# Tuning a minibinder against a GNAT acetyltransferase

The target is a GNAT family acetyltransferase from Micromonospora.

Target sequence: MPQHAVEVLVEGRDVHFRVAHGTLTLRPTMAGHQFHDHLVDEGHRRQGRGGALVAAACRWADGNRAVLLCTRPTEEALRLLRRHRFFEDRGIWWRYPAPPDPSSSPGLPPPF

Starting binder sequence: SHYGLSAEQLREFAHIALDVEQRAVSDDEKSLMKALNEYLKEAGGKVPKKVEKALKQGVKDFAEYVRKLNQ

Folding the sequences together gives this model.
Amino acid sequence: MPQHAVEVLVEGRDVHFRVAHGTLTLRPTMAGHQFHDHLVDEGHRRQGRGGALVAAACRWADGNRAVLLCTRPTEEALRLLRRHRFFEDRGIWWRYPAPPDPSSSPGLPPPF
Amino acid sequence: SHYGLSAEQLREFAHIALDVEQRAVSDDEKSLMKALNEYLKEAGGKVPKKVEKALKQGVKDFAEYVRKLNQ
Repeated sequence: MPQHAVEVLVEGRDVHFRVAHGTLTLRPTMAGHQFHDHLVDEGHRRQGRGGALVAAACRWADGNRAVLLCTRPTEEALRLLRRHRFFEDRGIWWRYPAPPDPSSSPGLPPPF
Repeated sequence: SHYGLSAEQLREFAHIALDVEQRAVSDDEKSLMKALNEYLKEAGGKVPKKVEKALKQGVKDFAEYVRKLNQ
């Protein structure tokens, strides 16, 4: 059974990822797309919704060659971020997008 | 590499950029550039010239990026 279908909506500058009872928002900055809002409704936490939202954001970022960053992850979020190739540098958790062709020698992507 | 910066320089660029965006009153070029110049003055010349140049271009590029998203 599929766990959570994730709807992606671009609205103004923000990219929204939505499931039943949960949302995640990315907002562009000069440094990359920042996790701006990540909410799972009370009573629905730890049911795989956060994982589906983060995975969808990462897939979006790879397809768009976007750097992701998170400044204040919760304890639960850190486990998800580590699974998705985020690394910490000076208190900020960063993720570079996967290159579209793994055989090429990728340069560092633009932040936005 | 982006703006001709090494990986370490890009991380320095990114950390400064986040600080600058936090200081700025809005995301337009004028507000971002004012905040960047204040940051650079407080840093007292400690920001490498290559990174400083990249930040000034980044302000222009980001302000244009945001402007185009609002079309």

All structures and binding effects described here are computed, not measured.

## 1. D27L

Binder Asp27, in a loop, forms a salt bridge with target Arg13. What happens when leucine replaces it?

Prediction: Computed binding is improved over the starting design, and D27L is kept. Leu27 only grazes Arg13, while binder Tyr3, Leu10 and Arg11 pick up target Pro110, Tyr96 and Phe87, respectively. The local contacts do not explain the gain.

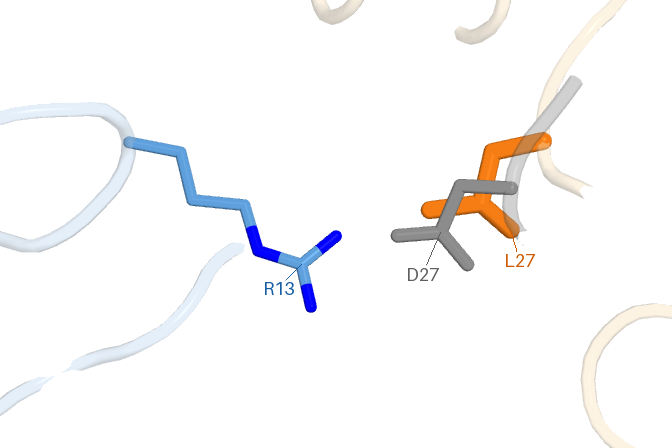
D27L beside target Arg13, with the old side chain gray, the new one orange and target residues blue. Throughout, dashed lines are the polar contacts of just the one model drawn; the text follows the consensus of the predictions, so the two can differ.

## 2. F62V

Binder Phe62, in helix 3, rests against target Pro28, Thr29, Met30 and Phe112. Can valine do the same job?

Prediction: The mutation is predicted to destabilize the complex severely, so Phe62 stays. The mutant cannot be placed reliably on the target. Valine is probably too short to span this largely nonpolar patch.

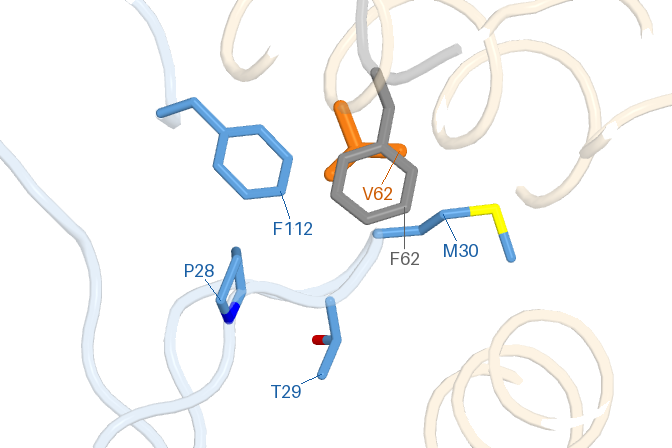
F62V with target Pro28, Thr29, Met30 and Phe112.

## 3. E21N

Binder Glu21, in helix 1, touches target Thr29 and hydrogen-bonds to the Met30 backbone. How does a shorter, neutral asparagine fare?

Prediction: Predicted binding is essentially unchanged, and the mutation is not kept. Asn21 makes both interactions, suggesting that neither needs a negative charge.

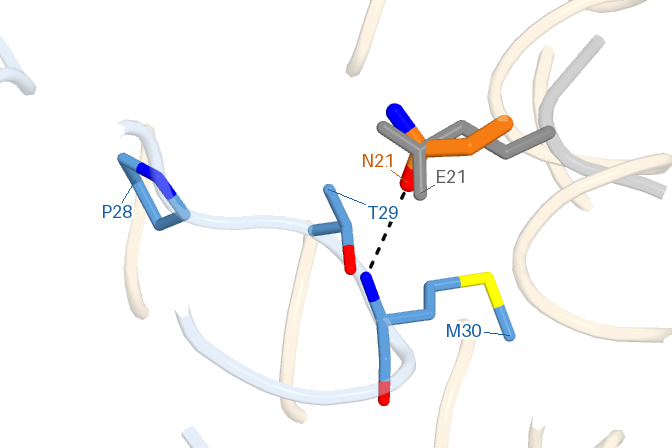
E21N with target Pro28, Thr29 and Met30.

## 4. N70D

Binder Asn70, at the end of helix 3, has no lasting contact with the target. Does a negative charge here matter?

Prediction: N70D is expected to enhance affinity and joins D27L. Asp70 forms a salt bridge with target Arg13, which also meets binder Val66. The gain likely comes from giving this arginine an oppositely charged partner.

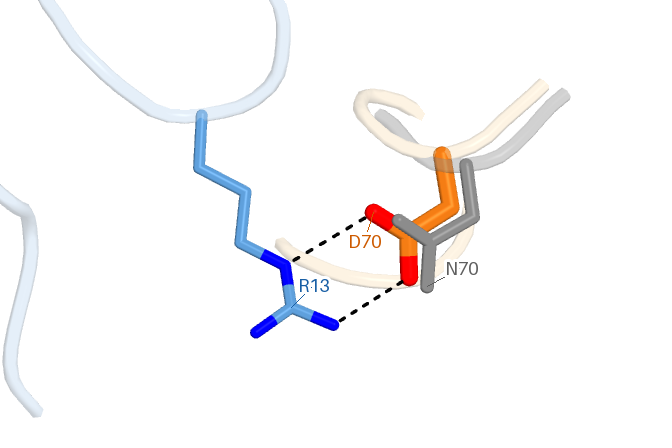
N70D beside target Arg13.

## 5. H2N, E21M and D70R

Binder His2, in the opening loop, hydrogen-bonds to the backbone of target Arg65 and touches Pro97 and Pro109 through Pro111. Binder Glu21 meets target Thr29 and Met30, and binder Asp70 pairs with target Arg13. What follows from changing all three?

Prediction: A large predicted loss leaves the best design so far in place. Asn2 merely brushes target Leu108, Met21 touches Thr29 and Met30 without the backbone hydrogen bond, and Arg70 loses the salt bridge. Repulsion from Arg13 may contribute, but no single mutation can be blamed.

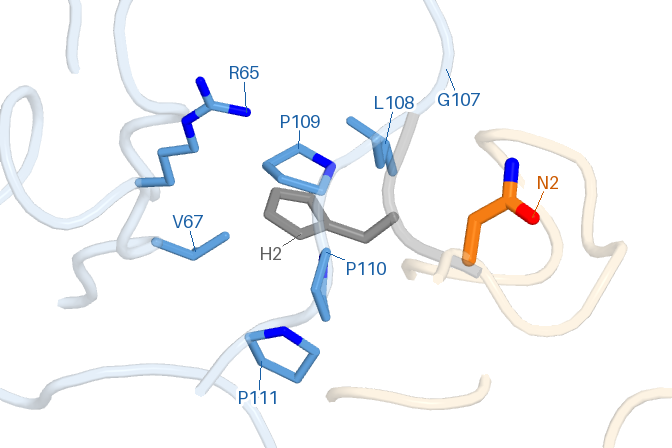
H2N with target residues including Arg65 and Leu108 through Pro111.

## 6. A14L, E21S and G58N

In binder helix 1, Ala14 touches target Trp94, and Glu21 meets target Thr29 and Met30. Binder Gly58, in helix 3, scarcely reaches target Met30 and Phe112. What do these mutations do together?

Prediction: The combination is computed to be favorable, and all three are carried forward. Leu14 reaches target Ala31, Trp94, Tyr96 and Phe112, Ser21 preserves the Met30 backbone hydrogen bond, and Asn58 settles against Met30 and Phe112. Fuller packing around the aromatic rings is a plausible cause, though the individual contributions are unknown.

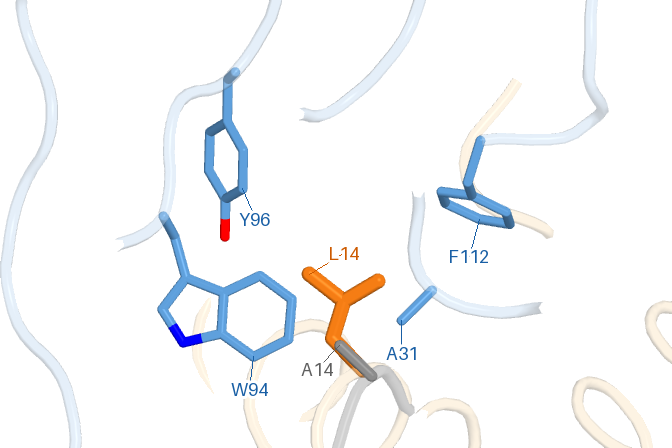
A14L with target Ala31, Trp94, Tyr96 and Phe112.

## 7. F13Y

Binder Phe13, in helix 1, lies against target Phe112. What does adding a hydroxyl do?

Prediction: Modelled affinity hardly moves, and Phe13 stays. Tyr13 touches target Pro111 instead, and binder Leu14 also trades Phe112 for Pro111. The two arrangements of the target's tail may be about equally good.

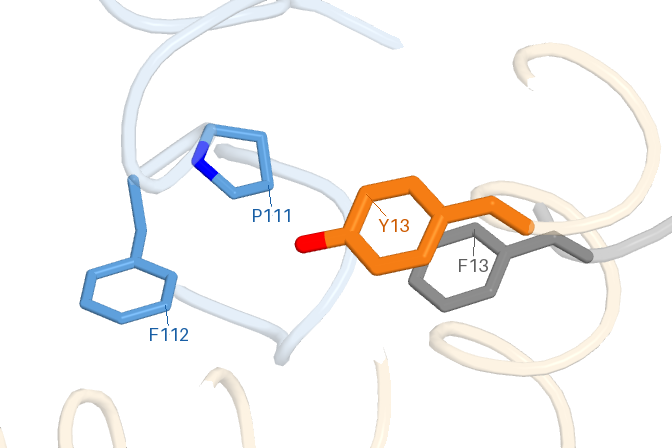
F13Y with target Pro111 and Phe112.

## 8. F62M

Binder Phe62 now covers target Pro28, Thr29, Met30 and Pro111. Can methionine stand in for the ring?

Prediction: The swap is computed to be neutral and is not adopted. Met62 reaches the same residues. Set beside the valine mutant, this suggests that nonpolar reach matters more than aromaticity.

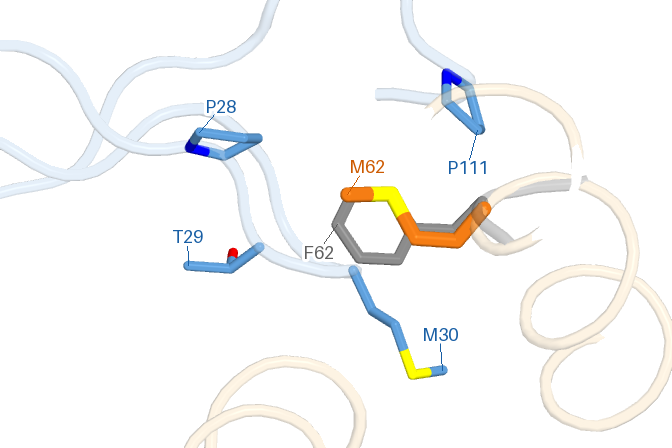
F62M with target Pro28, Thr29, Met30 and Pro111.

## 9. A17I

Binder Ala17, in helix 1, sits against target Met30 and Ala31. What is the effect of a bulkier isoleucine?

Prediction: There is no clear predicted gain or loss, so Ala17 remains. Ile17 adds target Phe112, but binder His15 loses its hydrogen bond to the target's Asp89 backbone, and binder Asn58 leaves Met30. These changes may cancel.

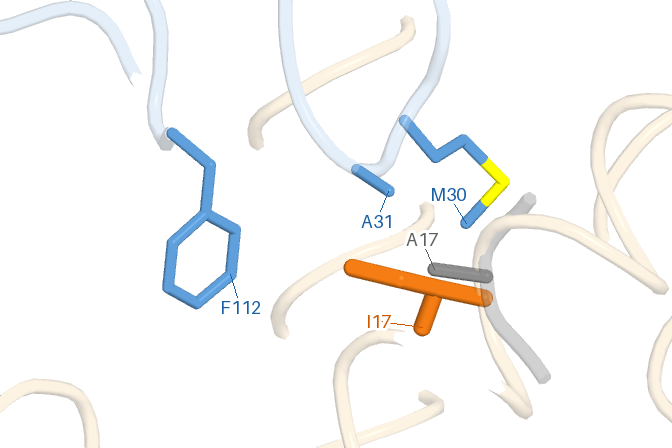
A17I with target Met30, Ala31 and Phe112.

## 10. N58K

Binder Asn58 contacts target Met30 and Phe112. How does a long, positively charged lysine compare?

Prediction: Expected affinity is about the same, and Asn58 is retained. Lys58 keeps both contacts and hydrogen-bonds to the Phe112 backbone. Meanwhile, Phe112 exchanges binder Tyr3, Leu10 and Phe13 for Phe62 and Tyr65, perhaps offsetting the new bond.

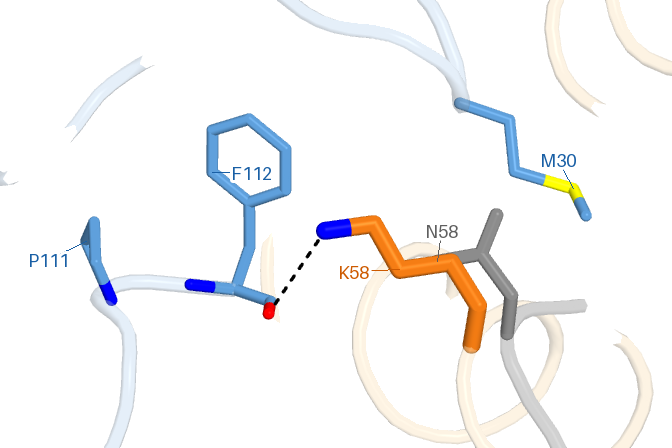
N58K with target Met30, Pro111 and Phe112.

## 11. H15R, F62W and K68E

Binder His15, in helix 1, hydrogen-bonds to target Asp89 and Trp94 and leans on Arg90 and Ile92. In binder helix 3, Phe62 covers the patch around target Met30, and Lys68 touches target Leu108. How does the triple mutant fare?

Prediction: Predicted binding is reduced, and none of the mutations is kept. Trp62 broadens its contacts and hydrogen-bonds to the Met30 backbone, and Glu68 still touches Leu108. Arg15, however, loses the histidine's hydrogen bonds and most of its packing. That is a likely cause, although it is not tested alone.

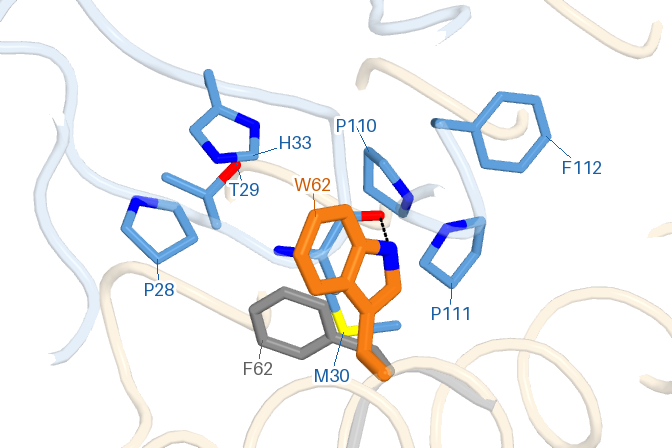
F62W with target Pro28 through Met30, His33 and Pro110 through Phe112.

## 12. F13M

Binder Phe13 rests on target Phe112. What if methionine takes its place?

Prediction: Computed binding holds roughly steady, and Phe13 again stays. Met13 maintains the contact, so a ring appears unnecessary here.

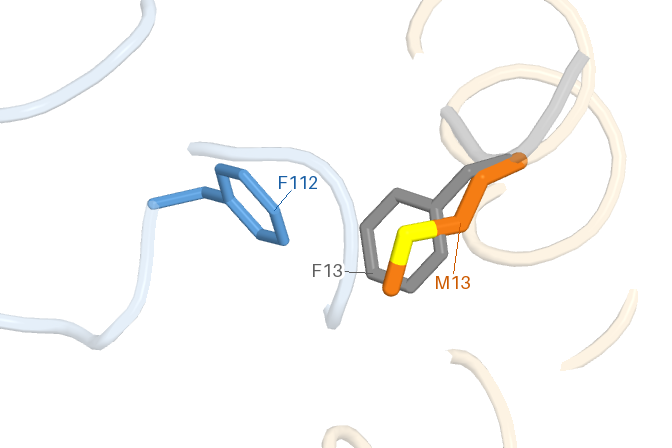
F13M beside target Phe112.

## 13. L18A, L55F and K68Q

Binder Leu18, in helix 1, contacts target Thr29 and Leu69. In binder helix 3, Leu55 skims target Met30, and Lys68 meets target Leu108. What comes of replacing all three?

Prediction: This mutant is expected to reduce affinity sharply and is discarded. Ala18 makes only glancing contacts, Phe55 still just skims Met30, and Gln68 lets go of Leu108. A gap left at position 18 could explain the loss, but the other mutations may share in it.

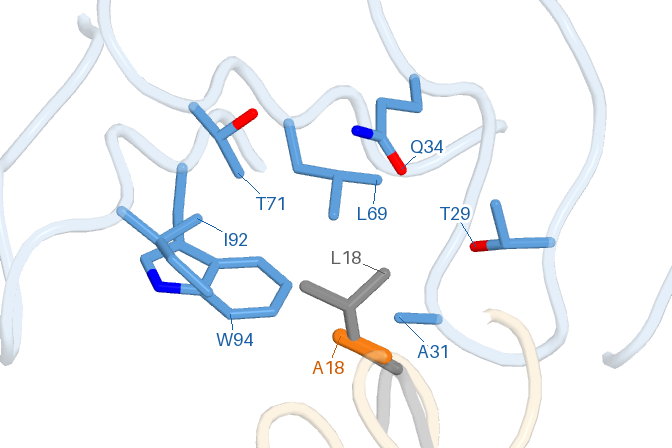
L18A with target residues including Thr29, Ala31, Leu69 and Trp94.

## 14. K68R

Binder Lys68 lies along target Leu108. Does arginine behave differently?

Prediction: Predicted binding is effectively unchanged, so lysine stays. Arg68 makes the same contact, probably through the nonpolar stretch of its side chain.

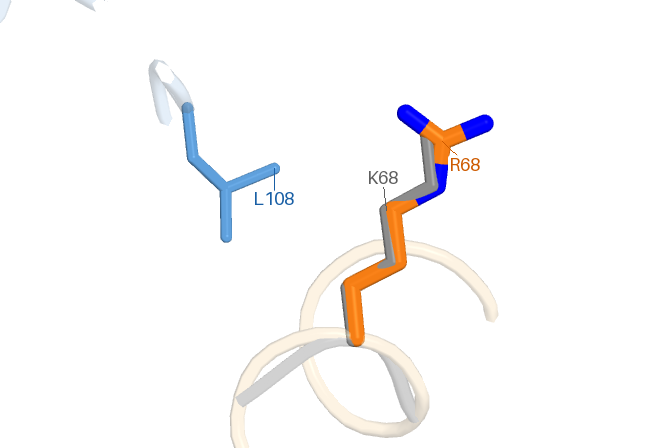
K68R beside target Leu108.

## 15. K68M

What if binder Lys68, still against target Leu108, gives way to uncharged methionine?

Prediction: The computed effect is negligible, and the mutation is left out. Met68 holds on to Leu108, although binder Leu69 loses it. A positive charge seems dispensable here.

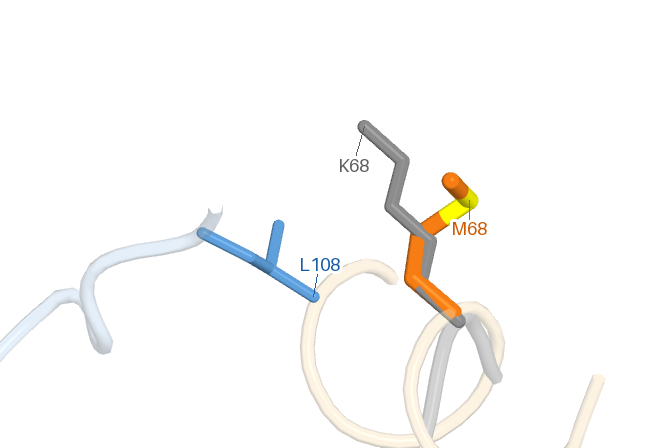
K68M beside target Leu108.

## 16. L18W

Binder Leu18 touches Thr29 and Leu69 on the target's strands. What does a much larger tryptophan do?

Prediction: Modelled affinity roughly matches that of the best design so far, and Leu18 stays. Trp18 hydrogen-bonds to target Gln34 and lies against target Leu69, Thr71 and Ile92. The site apparently has room for extra bulk without rewarding it.

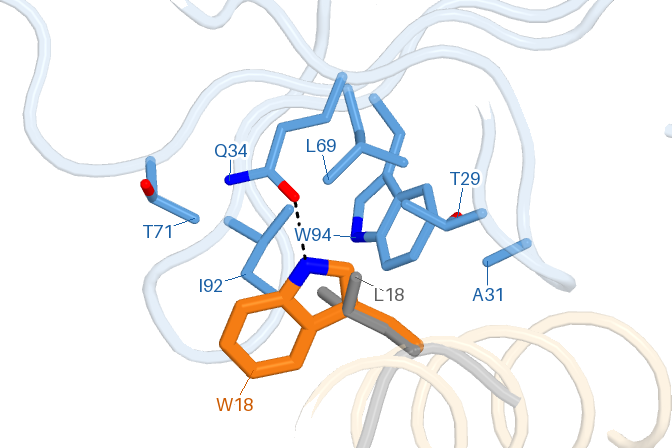
L18W with target residues including Gln34, Leu69, Thr71 and Ile92.

## What this target wants from a binder

The best design overall is mutant 6, which carries A14L, E21S, D27L, G58N and N70D. Its predicted binding is greatly improved over the start, and its interface is modelled with confidence.

Final sequence: SHYGLSAEQLREFLHIALDVSQRAVSLDEKSLMKALNEYLKEAGGKVPKKVEKALKQNVKDFAEYVRKLDQ

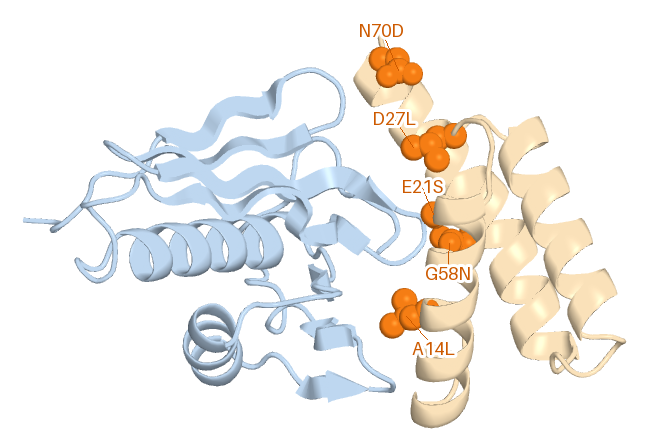
The final complex, with the target pale blue, the binder pale orange and side chains that differ from the start as orange spheres.

The predictions favor nonpolar packing from binder helices 1 and 3 onto the target's Pro28 to Ala31 segment, Trp94 and the tail ending in Phe112. Binder position 62 calls for a long hydrophobic side chain, such as phenylalanine or methionine, and position 18 suits leucine or tryptophan. Binder Leu14, Ser21 and Asn58 are favored as a set, and leucine is preferred to aspartate at 27.

The favored polar contacts are binder His15 with target Asp89 and Trp94, a hydrogen-bonding side chain at 21 facing the target's Met30 backbone, and binder Asp70 opposite target Arg13. Binder positions 13, 17, 58 and 68 accept the single substitutions tried, without predicted gain.

The clearest thing to avoid is a short side chain like valine at 62. Alanine at 18, arginine at 15 or 70, methionine at 21 and asparagine at 2 are also suspect, since each loses interactions, though each appears only within a combination computed to be unfavorable.